A nanobody against the PB1 domain of IAA10

The target was the PB1 domain of the auxin-responsive protein IAA10 from Arabidopsis thaliana. The site addressed by the nanobody combined an exposed strand, acidic loops and one face of a helix.

Target sequence: SMLVKVTMDGVIIGRKVDLNALDSYAALEKTLDLMFFQIPSPVTRSNTQGYKTIKETCTSKLLDGSSEYIITYQDKDGDWMLVGDVPWQMFLGSVTRLRIMKT

Starting nanobody: QVQLVESGGGLVQPGGSLRLSCAASGFSFSSSSVGWMGWFRQAPGQGLEAVAAIYRSGGTTYYADSVKGRFTISRDNSKNTLYLQMNSLRAEDTAVYYCAAALIVPHGRSGRSGYWGQGTLVTVSS

Structure prediction before any mutation:
């Protein structure tokens, strides 16, 4: 397995994804969308009086074409790069961390 | 203002060798804004295939399985030039070869992914 830490801007707690369990960028995007948008993160909530109820099904901001979020990865040199910039096998050889970044 | 210019393509017999060069102007391959540089190719009717890449540190390289042991990527930062040495060429290596340099993600918007050359044709044919 290849467990890689994933963070999202505005979410305190990161998650891990096993990149060896995935075979494509489409699978990665779907997995990250499920982790961060379809299953609400409890650490992004405001206090109870300003609380926004997280609906059981969240609208995806990663897959909806809005370009509000992009997926970036950190390579072995420490540089942040766009996910999808290289073929999947080259990506697997270079990735150390993932970040869902608000644009 | 920014350019990547490939050279060294041409017609070569199977089993032969070619060295491709990519000269950069308007930026430096050693710039901290560049994450990796490399070579891609496109055969007629095919999609774009990554051939080889050097990451910014120079200590990590990538080669497609189809070229491992036959192709070598290198760079000369003093000449601001990237190279691809292609040995033991085969008919299936026939393609237009493109030089590319990928930019690191800047803060905020990241709409530009990098720089690309116009390509140089390599034909491997008897």
């Amino acid at each position: 397995s290849m467990l890689v830490k994933v963070t999202m801007d505005g979410v305190i707690i990161g998650r891990k994804v096993d990149l060896n369990a995935l075979d494509s960028y489409a699978a990665l995007e779907k997995t990250l969308d499920l982790m961060f948008f379809q299953i609400p993160s409890p650490v992004t909530r405001s206090n109870t009086q300003g609380y926004k109820t997280i609906k059981e099904t969240c609208t995806s901001k990663l897959l909806d074409g809005s370009s509000e979020y992009i997926i970036t990865y950190q390579d072995k040199d420490g540089d942040w790069m766009l996910v999808g910039d290289v073929p999947w096998q080259m990506f697997l050889g270079s990735v150390t961390r993932l970040r869902i970044m608000k644009t | 203002q920014v350019q990547l210019v490939e050279s060294g393509g041409g017609l070569v017999q199977p089993g032969g060798s070619l060295r491709l060069s990519c000269a950069a102007s308007g930026f430096s391959f050693s710039s901290s804004s560049v994450g990796w540089m490399g070579w891609f190719r496109q055969a007629p009717g095919q999609g774009l295939e990554a051939v080889a890449a050097i990451y910014r540190s120079g200590g990590t390289t990538y080669y497609a399985d189809s070229v491992k042991g036959r192709f070598t990527i290198s760079r000369d930062n003093s000449k601001n030039t990237l190279y691809l040495q292609m040995n033991s060429l085969r008919a299936e290596d026939t393609a237009v070869y493109y030089c590319a340099a990928a930019l690191i993600v800047p803060h905020g918007r990241s709409g530009r992914s990098g720089y690309w050359g116009q390509g140089t044709l390599v034909t491997v044919s008897s």

Residues are numbered sequentially along each chain, without antibody conventions. All structures were computed, and changes in binding reflect how a predictive model rated each variant's interface, not measurements.

At the outset, the binder's CDR2 met target D77 and D79 through R56 and S57, while V105 in CDR3 paired its backbone with target W80. Binder W36 lay against the target's D85–V86 loop, and binder A53, Y55 and Y62 covered the helix. Each round altered the best design so far, the incumbent, and replacements were carried forward only when they improved on it.

Round 1 made the replacement A102R in CDR3, where alanine grazed target M81 and D85. Predicted binding was reduced. The variant could not be placed reliably, perhaps because a long side chain lacked room in this setting.

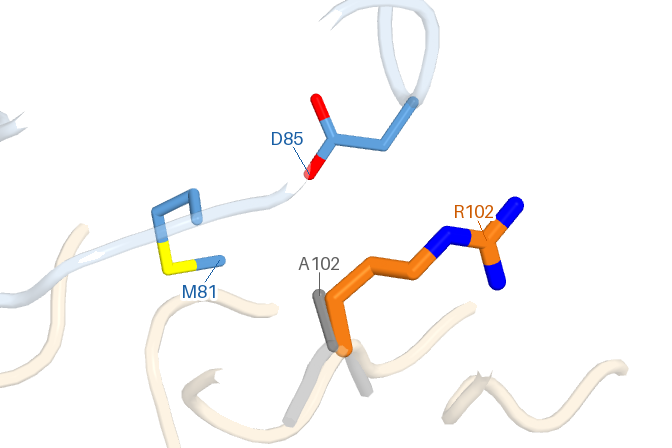
A102R beside target M81 and D85, with the old side chain gray, the new one orange and target residues blue. The close-ups each come from a single predicted structure, whose polar contacts are dashed; a bond that most other predictions lack is treated as absent in the text.

Round 2 combined Y55Q in CDR2 with A102V, L103M and H107D in CDR3. The tyrosine had rested on target S94, and the others had lightly brushed M81, D85 or R99. The calculation disfavored the set. It yielded no dependable geometry, and no single replacement could be blamed.

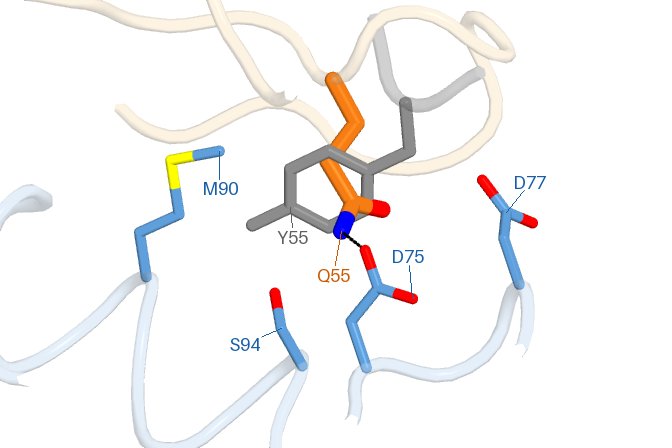
Y55Q with target D75, D77, M90 and S94.

Round 3 tried G59R at a CDR2 position with no lasting target contact. It was predicted to be tolerated. Arginine found no steady partner either, consistent with a position outside the core interface.

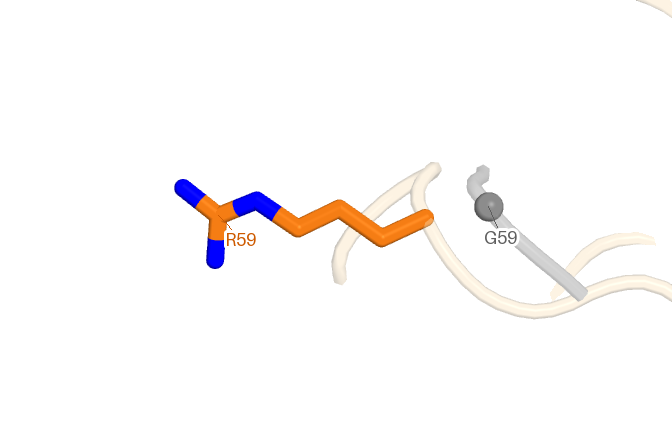
G59R, with no target residue close enough to draw.

Round 4 introduced L103Y, replacing a leucine that only skimmed target M81. This was predicted to be damaging. No reliable complex emerged, and the leucine's marginal contact did not explain why.

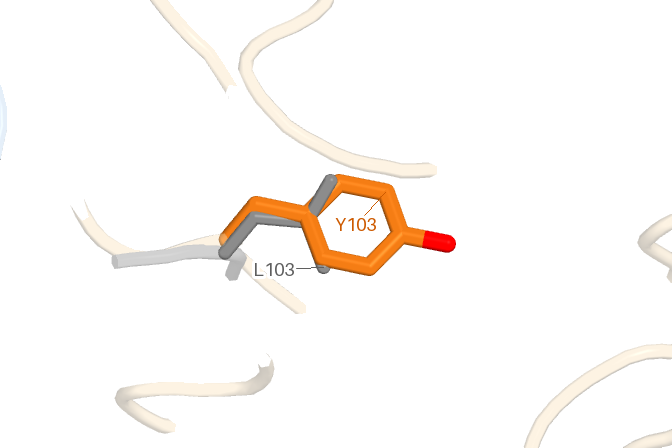
L103Y, with no target residue close enough to draw.

Round 5 joined W36S, G59R, A102W and I104P. In CDR1, W36 had hydrogen-bonded to target D85 and leaned on V86. Binder I104 had covered target D79 and M81, while G59 and A102 offered little or no contact. The combination was predicted to stabilize the complex and became the incumbent. The new W102 lay against target D85 and V86 and bonded to the D85 backbone, S36 kept only faint contacts, and P104 retained the isoleucine's partners. Binder Y55 gained hydrogen bonds to target Y73 and the M90 backbone. In effect, CDR3 now supplied the indole that CDR1 had presented to this loop, although the gain belonged to the whole set.

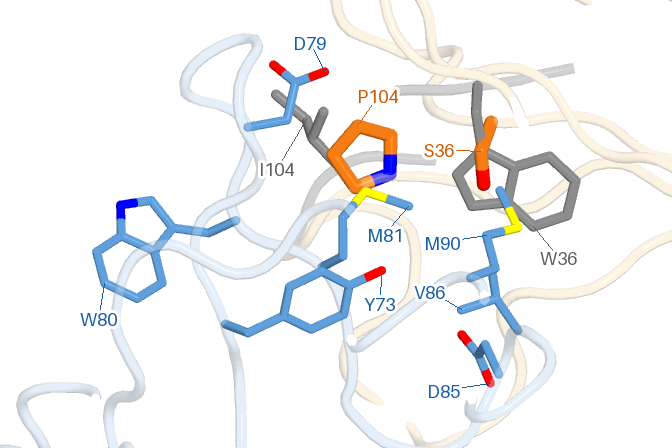
I104P and W36S with target D79, M81, D85, V86 and M90.

Round 6 comprised A53F, Y55S, V105G and G111V. Binder A53 had touched target M90, Y55 had bridged Y73, D75 and the helix, V105 had nestled among W80, M81, L82 and M101, and G111 had grazed L82. Predicted binding was reduced. F53 added target P87, S55 bonded to D77, and V111 paired with the backbone of G84 and D85. G105 kept the backbone bond to W80 but lost the valine's nonpolar contacts, one plausible cost among several.

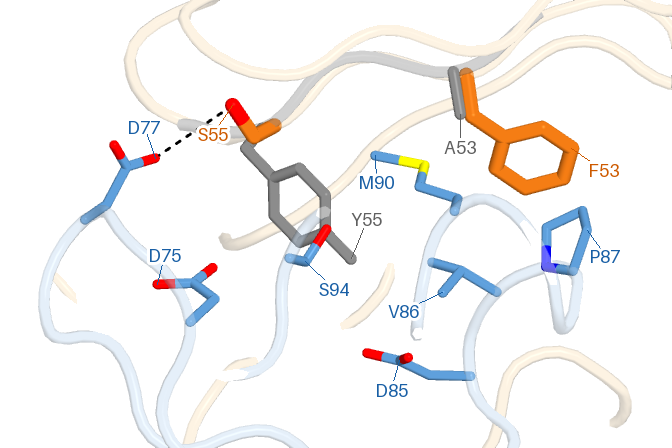
Y55S and A53F with target D75, D77, P87, M90 and S94.

Round 7 made Y62R in the framework, where tyrosine lay across target Q89 and M90. The calculation strongly disfavored it. No trustworthy arrangement was found, suggesting that a flexible, charged chain could not substitute for an aromatic ring on this helix.

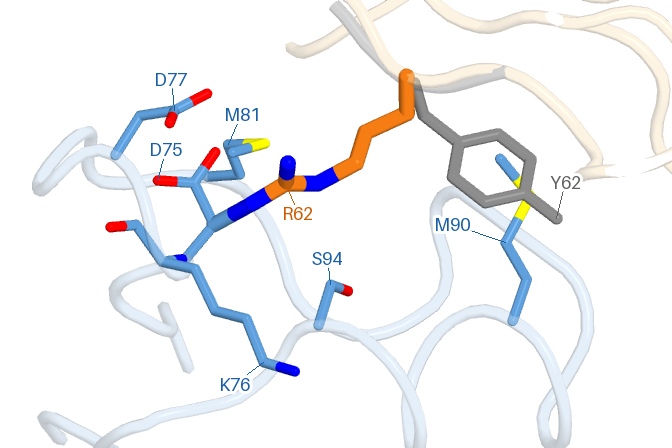
Y62R with target D77, M90 and S94, the old binder overlaid on the new pose.

Round 8 tested V105I, enlarging the residue seated among target W80, M81, L82 and M101. Predicted binding was essentially unchanged. Isoleucine preserved the backbone bond and contacted T72, W80 and M101, so the patch seemed to accept either branched hydrophobic residue.

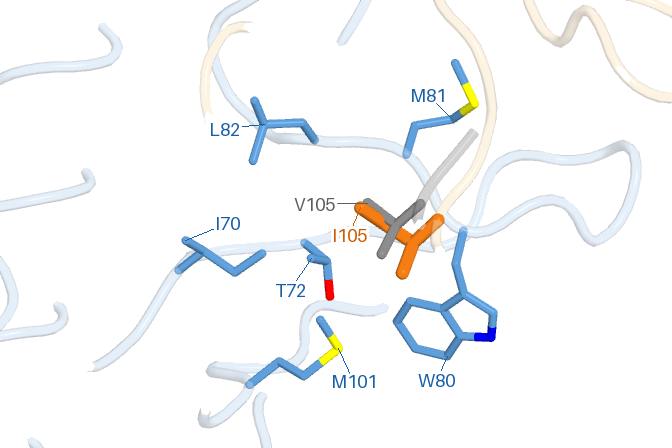
V105I with target T72, W80, M81, L82 and M101.

Round 9 brought P104V, where proline rested on target D79 and M81. The replacement was predicted to be tolerated. Valine met the same residues, implying that the proline ring was not essential.

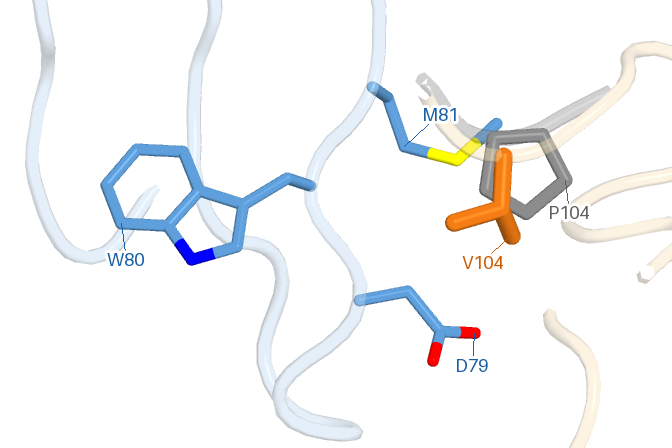
P104V with target D79, W80 and M81.

Round 10 exchanged the indole on target D85 and V86 through W102R. The calculation neither favored nor disfavored it. Arginine bonded to target Y73 and lay along M81 and V86, apparently compensating. Its different reception in round 1 may have reflected the bulky W36 then present in the binder.

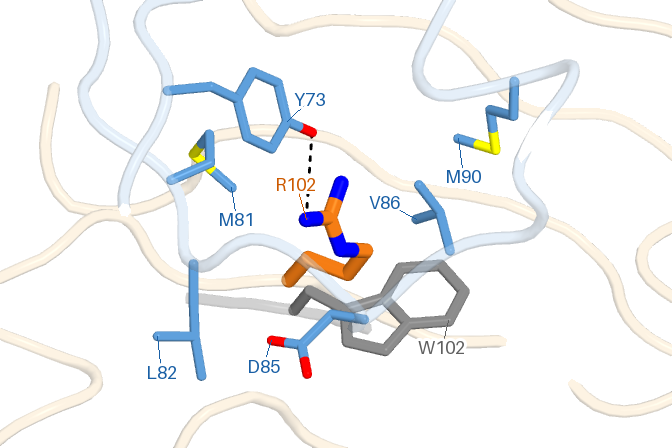
W102R with target Y73, M81, D85 and V86.

Round 11 combined R59D, W102R, P104L and R109T. Binder W102 and P104 held the contacts just described, while R59 brushed target K76 and D77, and R109 brushed I70 and M101. The set was predicted to destabilize the complex greatly, and no credible binding mode remained. Placing a carboxylate near the acidic loop might have contributed, but R59D was not tested alone.

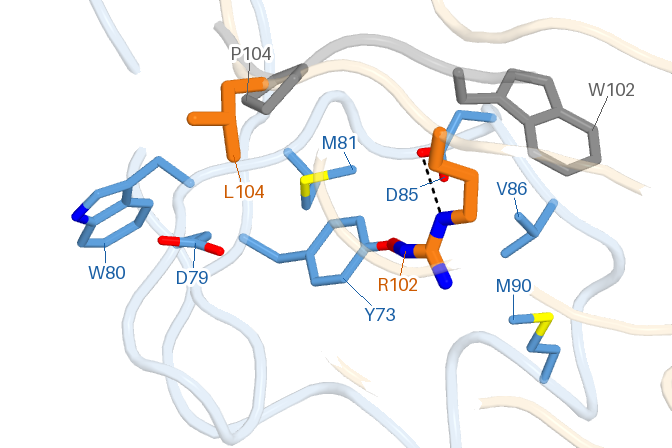
W102R and P104L with target D79, M81, D85 and V86.

Round 12 was the reversion S36W, at a serine just within reach of target M81, V86 and M90. Predicted binding was sharply reduced. The binder had no well-defined placement, possibly because its tryptophans at 36 and 102 competed for the same surface.

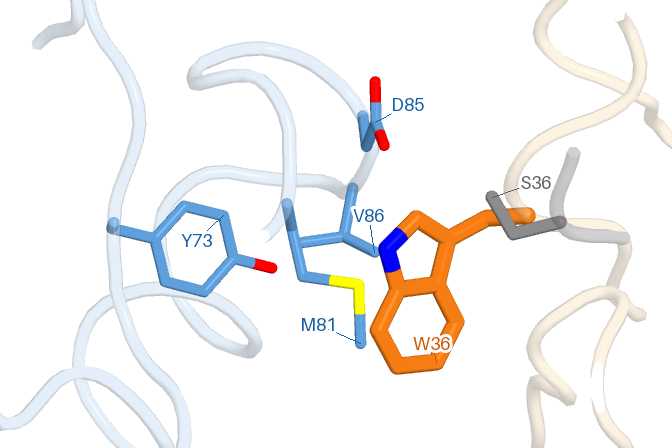
S36W with target Y73, M81, D85 and V86, the old binder overlaid on the new pose.

Round 13 made Y55G, removing a side chain that bonded to target Y73, S94 and the M90 backbone and pressed against D75. This was predicted to be advantageous and was carried forward. Glycine itself scarcely reached the target, but binder R56 settled against target D77, and binder T60 against S94. Less bulk or more backbone freedom may have let CDR2 seat better, outweighing the lost hydrogen bonds.

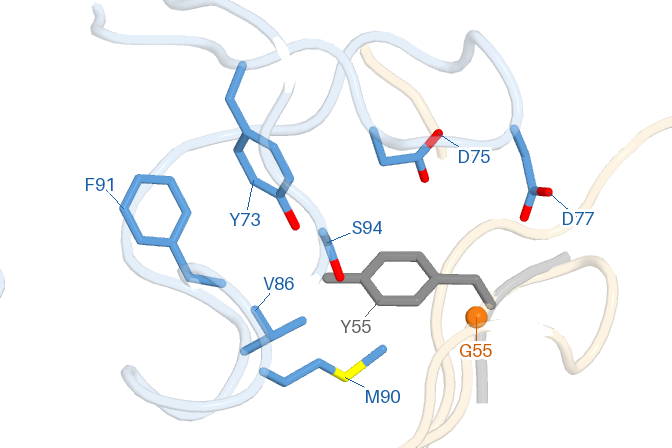
Y55G with target Y73, D75, D77, M90 and S94.

Round 14 tried S110L at a CDR3 serine with no regular partner. Predicted binding was about the same. Leucine reached the target's terminal T103, a contact perhaps too peripheral to matter.

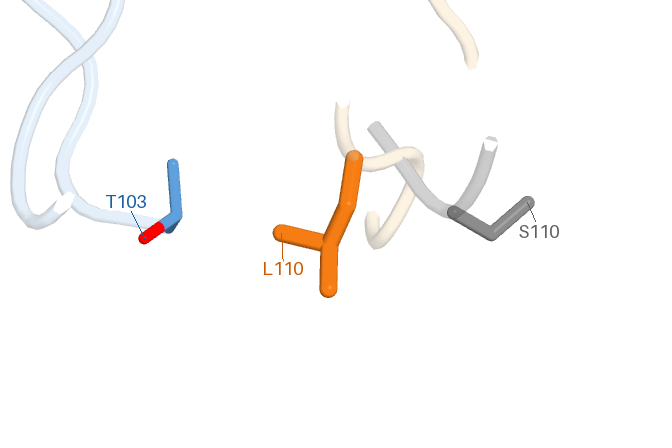
S110L with target T103.

Round 15 placed S33V in CDR1, where serine made no persistent contact. It was predicted to be tolerated. Valine also stayed off the target, which probably explained the indifference.

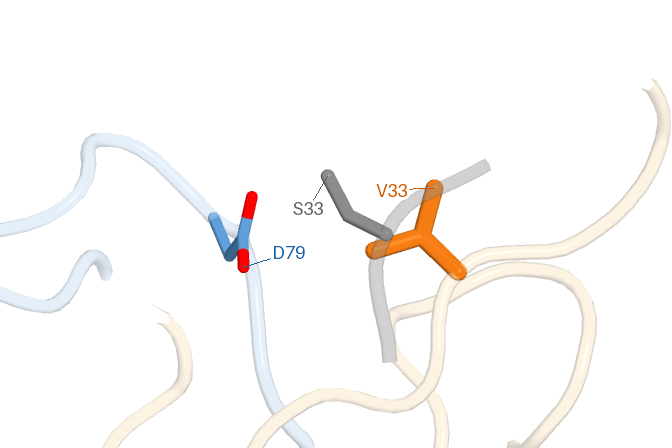
S33V with target D79.

Round 16 introduced G108L at a CDR3 glycine that grazed target M101. The calculation showed no clear preference. Leucine held no steady contact. Elsewhere, binder F40 and A50 gained target M90 while CDR2 lost some bonds to D77, shifts that may have offset each other.

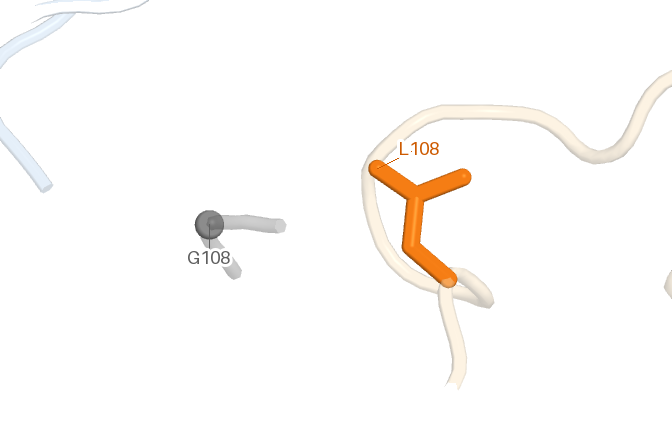
G108L, the old binder overlaid on the new pose, with no target residue close enough to draw.

Round 17 tested G108I at the same glycine near target M101. Predicted binding was improved, and the variant became the incumbent. Isoleucine had no steady partner either, although binder T60 gained target M90 and binder V105 traded contact with L82 for W80. These small shifts did not explain the result. Branching next to the backbone, which leucine lacks, may have shaped the loop favorably.

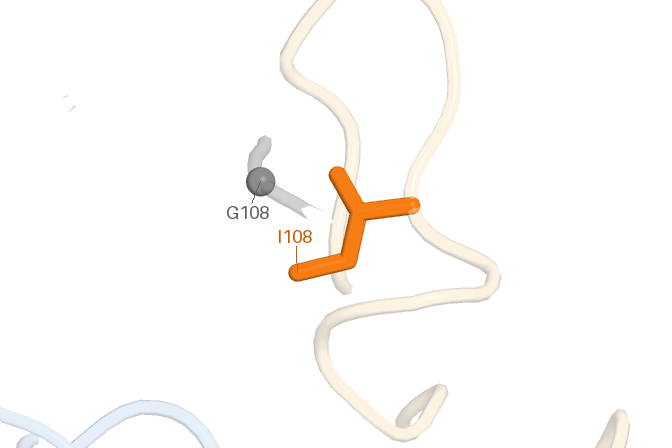
G108I, the old binder overlaid on the new pose, with no target residue close enough to draw.

Round 18 joined S36W, G55W, R59D and W102K. Binder S36 and G55 had only glancing contacts, R59 by now formed a salt bridge with target D77, and W102 covered D85 and V86. The set was predicted to be severely damaging. W36 reached target V86 and M90, and W55 engaged D75 and the helix, but D59 lost the salt bridge and K102 merely grazed M81. Binder T60 also left the helix, so the added bulk may have unseated CDR2.

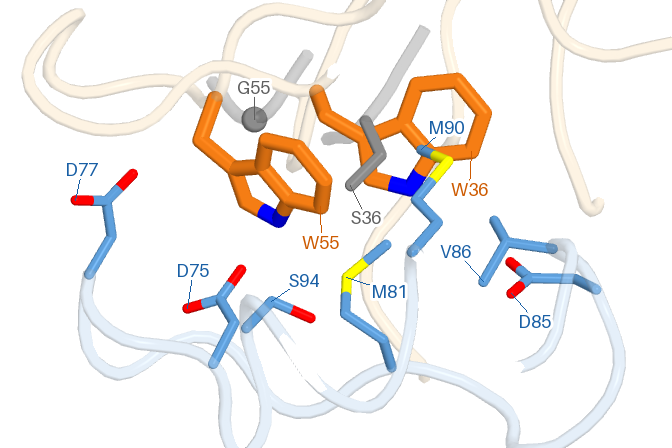
G55W and S36W with target D75, V86, M90 and S94.

Round 19 repeated W102R alone, again removing the indole from target D85 and V86. This time it was predicted to destabilize the complex. Arginine formed a salt bridge with D85, bonded to Y73 and the L82 backbone, and touched M81 and V86. However, binder R56 and T60 lost the close contacts acquired since round 10, which may explain why a once neutral replacement now carried a cost.

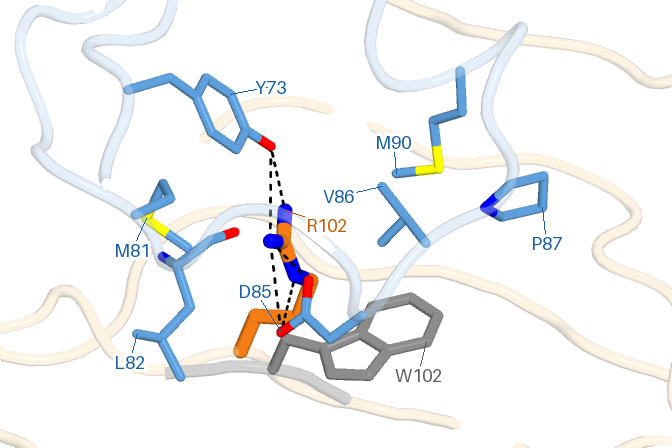
W102R with target Y73, M81, L82, D85 and V86.

The best design was the incumbent from round 17, carrying W36S, Y55G, G59R, A102W, I104P and G108I. Its interface was modelled with confidence, and its predicted binding was greatly improved over the start.

Final nanobody: QVQLVESGGGLVQPGGSLRLSCAASGFSFSSSSVGSMGWFRQAPGQGLEAVAAIGRSGRTTYYADSVKGRFTISRDNSKNTLYLQMNSLRAEDTAVYYCAAWLPVPHIRSGRSGYWGQGTLVTVSS

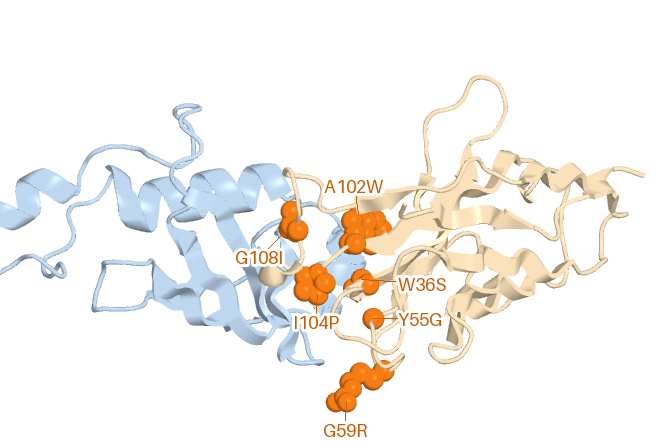
The final complex, with the target pale blue, the binder pale orange and side chains that differ from the start as orange spheres.

The predictions favored a binder that met the target's D77 and D79 with hydrogen-bond donors and positive charge, supplied by R56, S57 and R59, although R59 alone had brought no gain. Against target P87 and the helix, they favored the binder's aromatic Y62, accompanied by F40, A50, A53 and T60, with glycine at 55. In CDR3 they favored tryptophan at 102 over target D85 and V86, paired with a small serine at binder position 36. Proline or valine served at 104, and valine or isoleucine at 105, whose backbone paired with target W80. Isoleucine at 108 appeared to help indirectly. The choices to avoid were tryptophan at both 36 and 102, arginine at 62, tyrosine at 103 and, in the final setting, arginine at 102. Aspartate at 59 and glycine at 105 were also suspect, though each was disfavored only alongside other replacements.